# A nanobody against Natroniella FlgN

A tyrosine, its broad ring tipped with a hydroxyl, stands out on one helix of the flagellar biosynthesis protein FlgN from Natroniella. This protein, possibly represented here by a single domain, is the target of a 116-residue nanobody (VHH). All structures and effects on binding described here are inferred by computation, and none has been measured.

Target sequence: MLKSEEEKIEQLKKQVDLYQELVELVEEEQELLKQGQQTVELKDEQREIRDEIAGIDLKFNLSQGDKLKLMAQSDDEKLKQLKPTLQKLYDLEKENQELVTSD

Starting binder sequence: EVQLQASGGGLVQAGGSLRLSCAASRSLSDLYHVGWYRQAPGKQRELVASIDFLGNTYYPDSVKGRFAISRDNAENTVYLQMNSLKPEDTAVYYCNTLDENLDDFWGQGTQVTVSS

Folding the sequences together gives this model.
């Protein structure tokens, strides 16, 4: 059970770090796809991070919209990165899906 | 602008099943995340299932193994299959998504009532 808004904010900041790590792995996946290389091990690493991200959402009952509202209400430098990081992640995932289906 | 239409709720006896539908007004390929939430009177809204752009699914322990979320891109619809229903599952169920600009949208709720 969440004790305070401060604990929720700290966990959201940790989640931003996890999203940033995920972006790096998805960028690496994109390079492998462009080279026609297999991505199985890299996708396993991504899944571990996605599970940890989801665990925070589940524990604190956070919708994605809730997280963006918390970001907008904060001057914290880490939280400011949430929206651009999510946007980059989703754009990369869409690009990678197109690479997989274009074969 | 995304419109979400949730349906499929109703009255069911414990142990029964229901399938909820969340129909989107846009292609699901433009929606980065879809979640099902529920809220019972006097309780906080809680996430009960989510599916991301890649098809990964996530559930809290309270429903894991009983609920399954899926998507059908051809029909622009996300489903929540609810099995082995318990009286504790009684709630209004809502679907939610983020669009490409990271704006969130909620459907109207659909009532699920599980009688013992």
């Amino acid at each position: 059970m969440l004790k305070s808004e401060e604990e929720k904010i700290e966990q959201l900041k940790k989640q931003v770090d996890l999203y940033q790590e995920l972006v790096e792995l998805v960028e690496e996946e994109q390079e492998l796809l462009k080279q026609g290389q297999q991505t199985v091990e890299l996708k396993d690493e991504q899944r571990e991070i996605r599970d940890e991200i989801a665990g925070i959402d589940l524990k604190f009952n956070l919708s994605q919209g809730d997280k963006l509202k918390l970001m907008a209400q904060s001057d914290d430098e880490k939280l400011k990165q949430l929206k651009p990081t999510l946007q980059k992640l989703y754009d990369l995932e869409k690009e990678n899906q197109e690479l997989v289906t274009s074969d | 602008e995304v419109q979400l239409q949730a349906s499929g709720g109703g009255l069911v006896q414990a142990g029964g099943s229901l399938r909820l539908s969340c129909a989107a007004s846009r292609s699901l390929s433009d929606l980065y995340h879809v979640g099902w939430y529920r809220q019972a009177p006097g309780k906080q809204r809680e996430l009960v299932a989510s599916i991301d752009f890649l098809g990964n699914t996530y559930y809290p322990d309270s429903v894991k193994g009983r609920f399954a979320i899926s998507r059908d891109n051809a029909e622009n619809t996300v489903y929540l299959q609810m099995n082995s229903l318990k009286p504790e599952d009684t709630a209004v169920y809502y679907c939610n998504t983020l669009d490409e600009n990271l704006d969130d949208f909620w459907g109207q709720g659909t009532q699920v009532t599980v009688s013992s």

Residues are numbered sequentially along each chain, without an antibody numbering scheme. Every change is in the binder, whose variable loops are CDR1, CDR2 and CDR3. Each variant is built on and compared with the reference, the best design so far, which is initially the starting binder.

## Variant 1

Problem: What happens when CDR2 takes F to S at position 53, L to W at 54 and N to Q at 56?

Solution: Predicted binding is essentially unchanged, and the reference stays. Binder F53 lies against target E93, K94 and Q97, whereas serine hydrogen-bonds to E93. Tryptophan keeps the leucine's contact with target E93, adds a hydrogen bond to it and reaches R50. Glutamine firms up a faint contact with target R47 and hydrogen-bonds to D51. The new bonds may simply offset the lost phenyl ring.

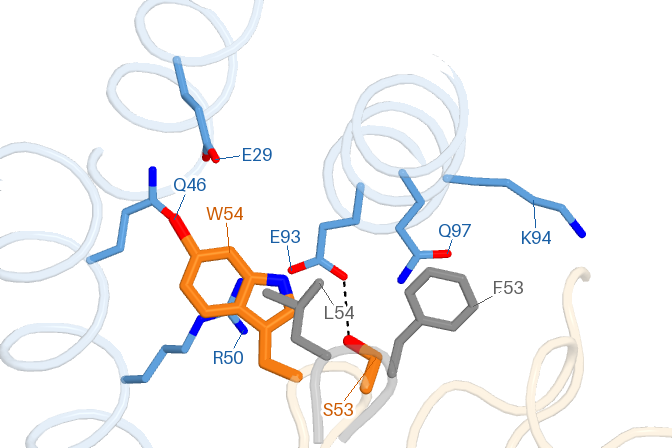
L to W at position 54 and F to S at 53 are shown near target R50, E93 and K94, with old side chains gray, new ones orange and target residues blue. The close-ups each come from a single predicted structure, whose polar contacts are dashed; the description keeps to bonds found in a majority of the models.

## Variant 2

Problem: How does CDR3 respond to N to E at position 101 and L to T at 102?

Solution: The predicted loss is large, and the variant cannot be placed reliably on the target. In the reference, binder N101 only grazes target K83 and Q87, while L102 nestles among K83, L86, Q87 and Y90. A shorter, more polar threonine may fill that space poorly, although the glutamate could also contribute.

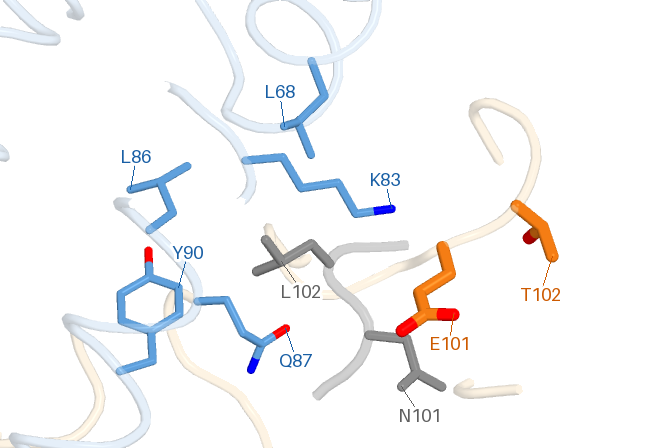
L to T at position 102 and N to E at 101 are overlaid on the reference pose near target K83, L86, Q87 and Y90.

## Variant 3

Problem: What follows from Y to F at position 59 in CDR2 and D to A at 104 in CDR3?

Solution: The variant is predicted to bind more weakly. Either ring at 59 only brushes target L58. Alanine retains little of the aspartate's contact with target G65, and elsewhere binder F53 leaves target K94 while binder L54 gains Q97. Shortening residue 104 is a plausible cause, but it is not tested alone.

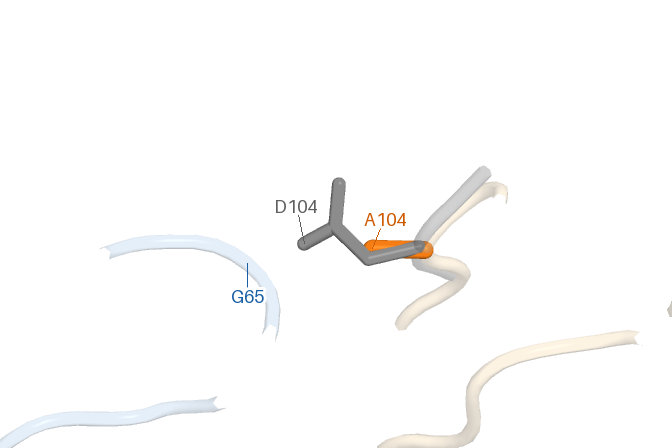
D to A at position 104 is shown beside target G65.

## Variant 4

Problem: What is the effect of Y to L at position 32 in CDR1, D to Q at 52 in CDR2 and L to Y at 102?

Solution: The predicted effect is strongly negative, with no trustworthy binding arrangement. In the reference, binder Y32 and L102 both touch target Y90, while D52 scarcely reaches target R50. Altering both partners of that ring may be disruptive, and tyrosine may be too bulky for the leucine's place.

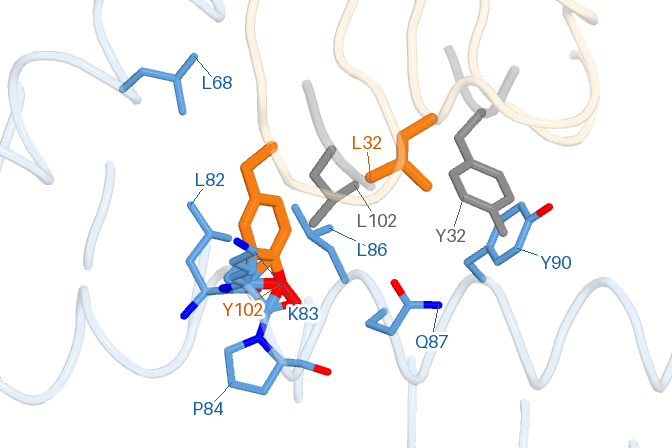
L to Y at position 102 and Y to L at 32 appear with target K83, L86, Q87 and Y90.

## Variant 5

Problem: How does the binder fare with D to L at position 30 in CDR1 and E to L at 100 in CDR3?

Solution: It is predicted to bind far more weakly, and its placement is uncertain. Binder D30 forms a salt bridge with target K94 in the reference, and E100 has a backbone-mediated hydrogen bond with target Q87. Leucine cannot form salt bridges, so removing both acids may leave the binder poorly matched to this lysine-bearing helix.

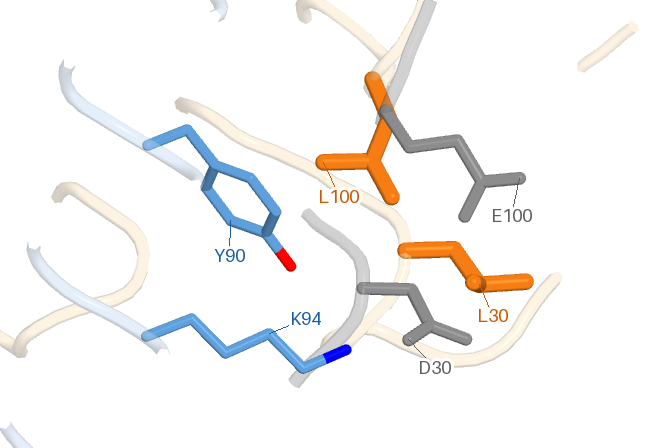
E to L at position 100 and D to L at 30 are drawn with target Y90 and K94.

## Variant 6

Problem: What comes of Y to I at position 32, with D to G at 52 and Y to P at 58 in CDR2?

Solution: The result is a predicted loss. Isoleucine still meets target Y90, and glycine gives up a marginal contact with R50. Binder Y58 spans target R50, D51 and A54, whereas proline touches A54 and L58. Losing the ring's reach may outweigh a new backbone hydrogen bond between binder F53 and target R50.

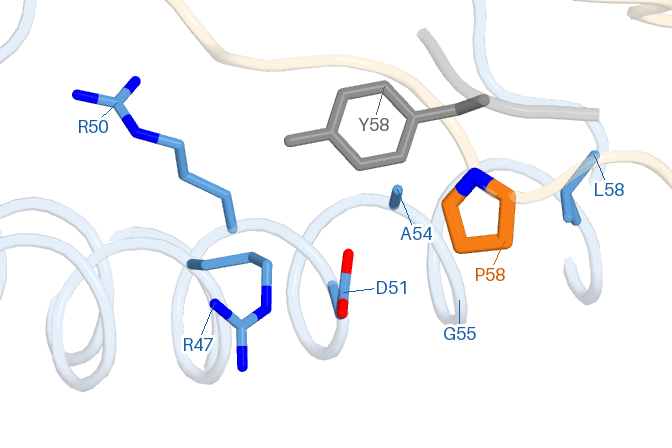
Y to P at position 58 is shown with target R50, D51, A54 and L58.

## Variant 7

Problem: How do Y to W at position 32 and T to D at 57 in CDR2 affect binding?

Solution: Weaker binding is predicted. Tryptophan keeps target Y90 and also reaches L89, while neither residue at 57 contacts the target consistently. Binder S29 gains a backbone hydrogen bond with target K94, but binder L102 loses Q87. The larger ring may disturb CDR3, though the contacts do not settle the cause.

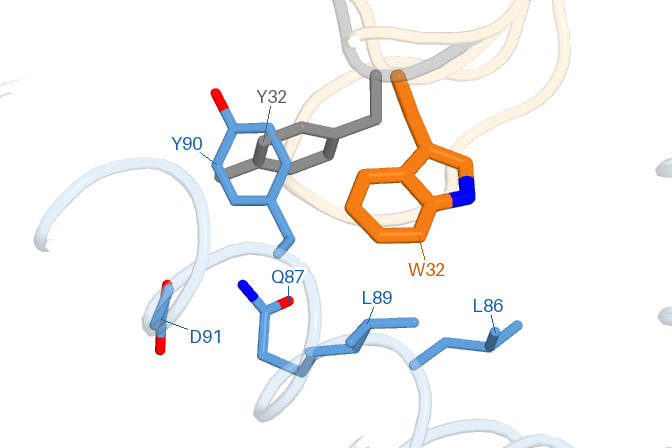
Y to W at position 32 is shown near target Q87, L89 and Y90.

## Variant 8

Problem: What results from Y to Q at position 32 and N to Y at 56?

Solution: The predicted effect is neutral, so the reference is retained. Glutamine rests against target Y90 as the tyrosine does, suggesting that this contact needs no aromatic ring. At 56, tyrosine settles against target R47 and R50, which asparagine only skims. Aromatic rings pair well with arginine, yet the two changes together bring no net advantage.

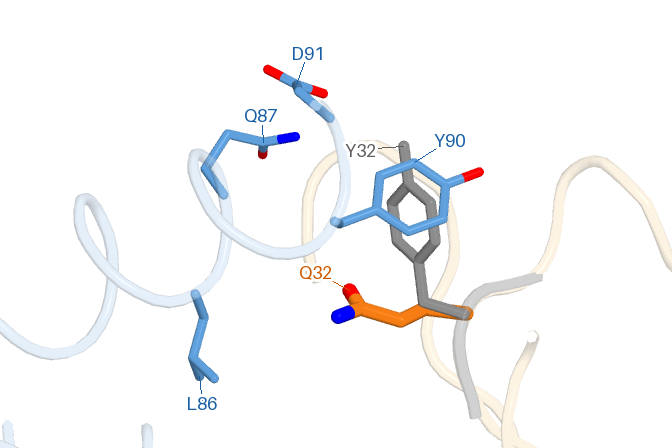
Y to Q at position 32 appears beside target Q87, Y90 and D91.

## Variant 9

Problem: What happens with Y to D at position 58, plus L to Y at 98 and D to Y at 104 in CDR3?

Solution: A large loss is predicted, and no dependable pose emerges. In the reference, binder Y58 covers target R50, D51 and A54, while binder L98 and D104 meet target Q64 and G65, respectively. Aspartate at 58 could be repelled by target D51, and the new tyrosines could crowd the CDR3 contacts.

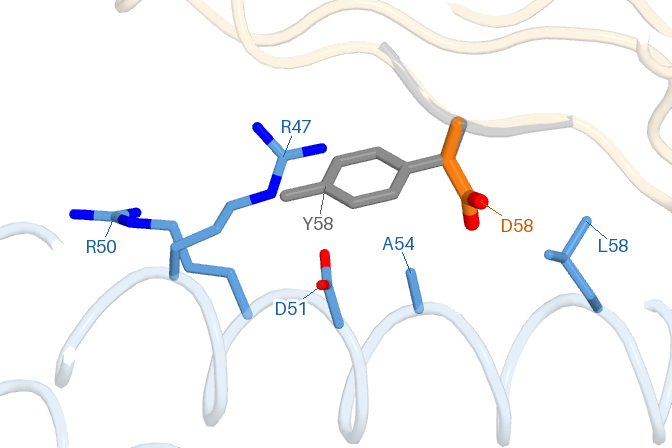
Y to D at position 58 is overlaid on the reference pose near target R50, D51 and A54.

## Variant 10

Problem: What does Y to F at both positions 58 and 59 do alongside D to L at 104?

Solution: Predicted binding falls sharply, leaving the pose in doubt. The changes remove hydroxyls from binder Y58, which adjoins target D51, and Y59, which hardly reaches target L58. They also put a nonpolar side chain where aspartate meets target G65. Polar groups may matter at 58 or 104, but their effects cannot be separated.

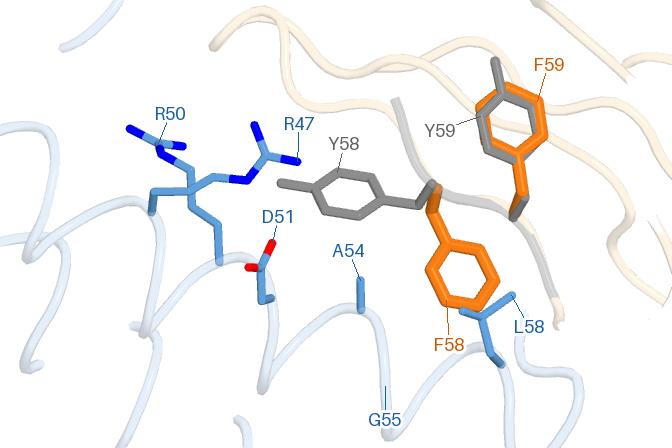
Y to F at positions 58 and 59 is overlaid on the reference pose near target D51, A54 and L58.

## Variant 11

Problem: What is expected from F to M at position 53, with N to I at 96 and D to G at 104 in CDR3?

Solution: Much weaker binding is expected, with no reliable model of the complex. The reference sets binder F53 against target E93, K94 and Q97, N96 faintly against S63, and D104 against G65. Glycine may loosen CDR3, but without a pose the explanation remains open.

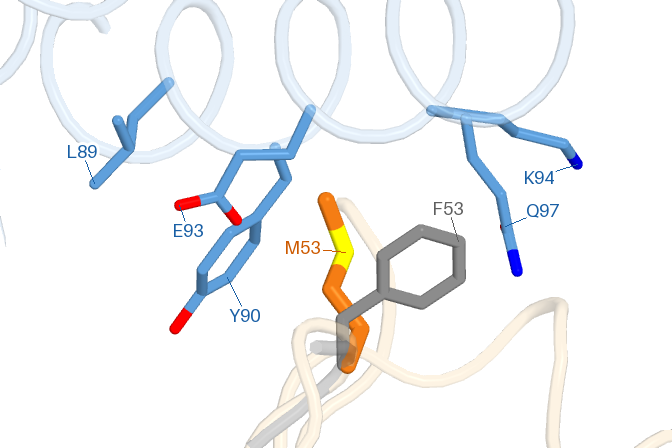
F to M at position 53 is overlaid on the reference pose near target E93, K94 and Q97.

## Variant 12

Problem: How does N to Y at position 56 perform with L to F at 98?

Solution: The variant is predicted to bind more tightly and becomes the reference, carrying both changes forward. Tyrosine again turns slight contacts with target R47 and R50 into firm ones. Phenylalanine keeps the leucine's contact with target Q64 and extends to Y90.

Binder Y32 also gains target K94, and binder D104 hydrogen-bonds to the backbone of target G65. Meanwhile, binder D30 loses its salt bridge and H33 leaves target Q64. The added aromatic surface probably helps, although neither change is tested alone.

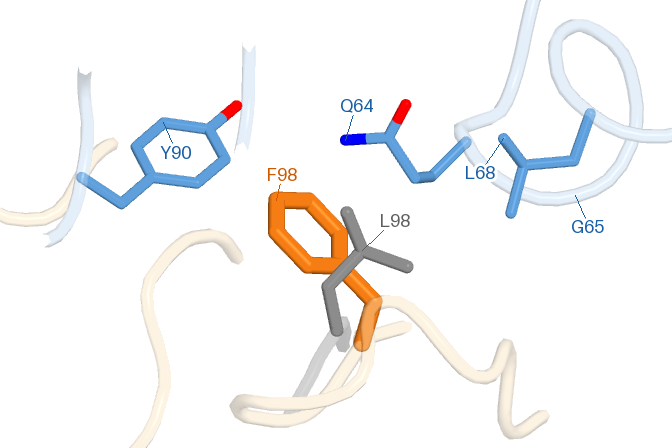
L to F at position 98 is shown among target Q64, G65, L68 and Y90.

## Variant 13

Problem: What follows when CDR1 takes S to L at position 29 and Y to S at 32?

Solution: The predicted effect is large and negative. Residue 29 goes from grazing target K94 to a backbone hydrogen bond with it, while serine at 32 keeps Y90 but loses K94. Binder D30 regains its salt bridge, yet binder F98 leaves target Y90 and framework R45 loses a salt bridge with target D66. Such distant effects suggest an unfavorable shift of the whole binder.

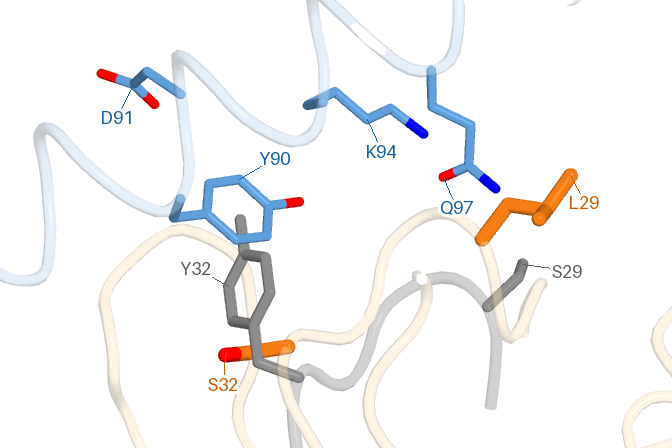
Y to S at position 32 and S to L at 29 appear with target Y90 and K94.

## Variant 14

Problem: How does the binder respond to F to S at position 53 and D to E at 104?

Solution: It shows a large predicted loss. Serine trades the ring's contacts with target E93 and K94 for a backbone hydrogen bond with Q97. Glutamate preserves the hydrogen bond to the backbone of target G65 but fits less closely. Binder Y32, Y58 and F98 lose target K94, D51 and Y90, respectively. Since serine at 53 is tolerated in variant 1, the longer acid or the combination may be responsible.

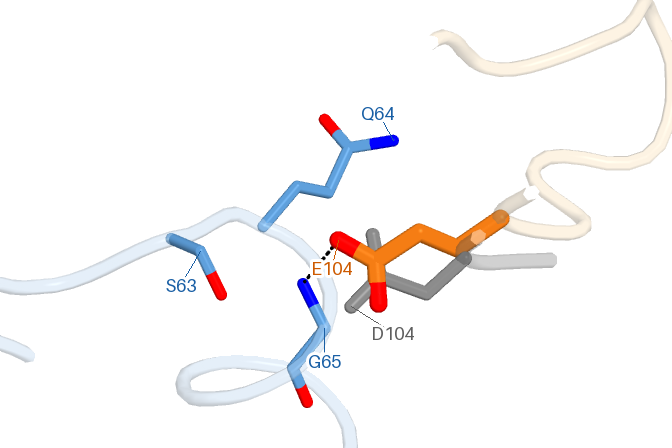
D to E at position 104 is shown with target S63, Q64 and G65.

## Variant 15

Problem: What is the effect of Y to E at position 32 and F to Y at 98?

Solution: This variant is predicted to bind more weakly. Glutamate keeps target Y90 but loses K94, despite their opposite charges. Tyrosine at 98 keeps target Q64 but loses Y90, perhaps because its hydroxyl fits poorly. Binder L54 gains target E93, while binder Y58 loses D51.

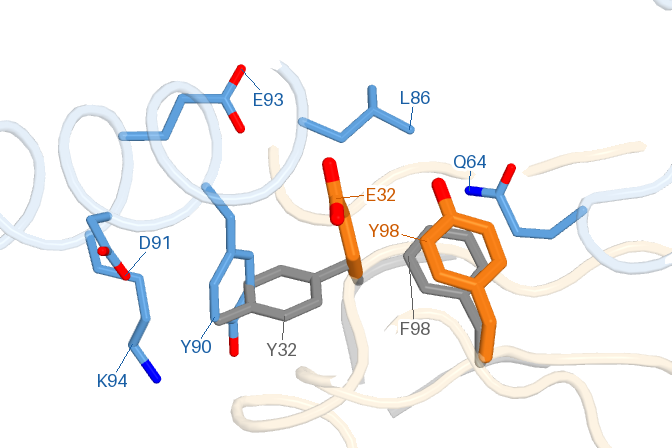
Y to E at position 32 and F to Y at 98 are drawn with target Q64, Y90 and K94.

## Variant 16

Problem: What comes of Y to V at position 32, F to S at 53 and L to V at 54?

Solution: The predicted gain is large, and all three changes enter the new reference. Valine at 32 keeps target Y90 and releases K94. Serine exchanges the ring's contacts with target E93 and K94 for contact with Y90 and a hydrogen bond to E93. Valine at 54 sits against target R50, which leucine only brushes.

Binder H33 regains target Q64, Y37 meets target L62, and Y58 hydrogen-bonds to target D51, although F98 leaves target Y90 and D104 loses its hydrogen bond. The smaller side chains may together let the binder seat more closely, but none earns the credit alone.

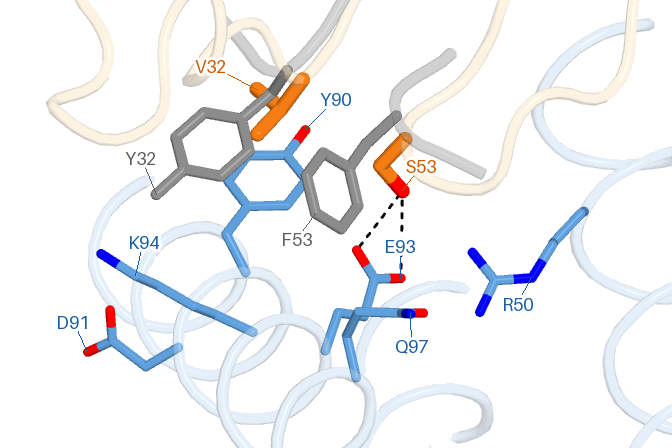
F to S at position 53 and Y to V at 32 are shown near target R50, Y90, E93 and K94.

## What the predictions favor

Variant 16 is the best design overall, with a confidently modelled interface and much tighter predicted binding than the start. It combines V32, S53 and V54 with the inherited Y56 and F98.

Final binder sequence: EVQLQASGGGLVQAGGSLRLSCAASRSLSDLVHVGWYRQAPGKQRELVASIDSVGYTYYPDSVKGRFAISRDNAENTVYLQMNSLKPEDTAVYYCNTFDENLDDFWGQGTQVTVSS

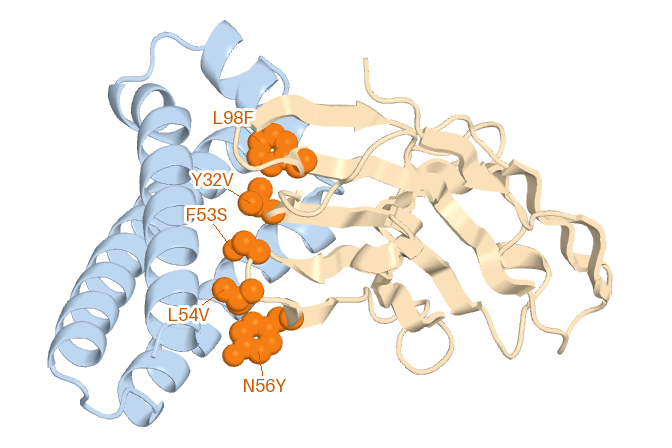
The final complex shows the target in pale blue and the binder in pale orange, with side chains that differ from the start as orange spheres.

Around target Y90, the predictions favor compact binder side chains: V32, S53 bonding to target E93, and L102, which also touches target K83 and L86. Small size alone is not enough, since serine at 32 or 53 also appears in large predicted losses. Binder E100 supplies an acid for target K94.

Along the helix bearing target R47, R50, D51 and A54, they favor binder V54 and tyrosines at 56 and 58, offering rings to lie along the helix and a hydrogen bond to D51. Binder H33 and the nonpolar F98 meet target Q64, with F98 also reaching L68, and the short acid D104 sits at target G65. The framework contributes too: binder Y37, E46, L47, P60 and W106 cover target D57, L58 and the N61–S63 loop, while binder R45 pairs with target D66.

The predictions argue against replacing binder Y58, L102 or D104, placing tyrosine at 98, or removing the acids at 30 and 100 together. Each accompanies a predicted loss wherever it is tried, though always alongside other changes.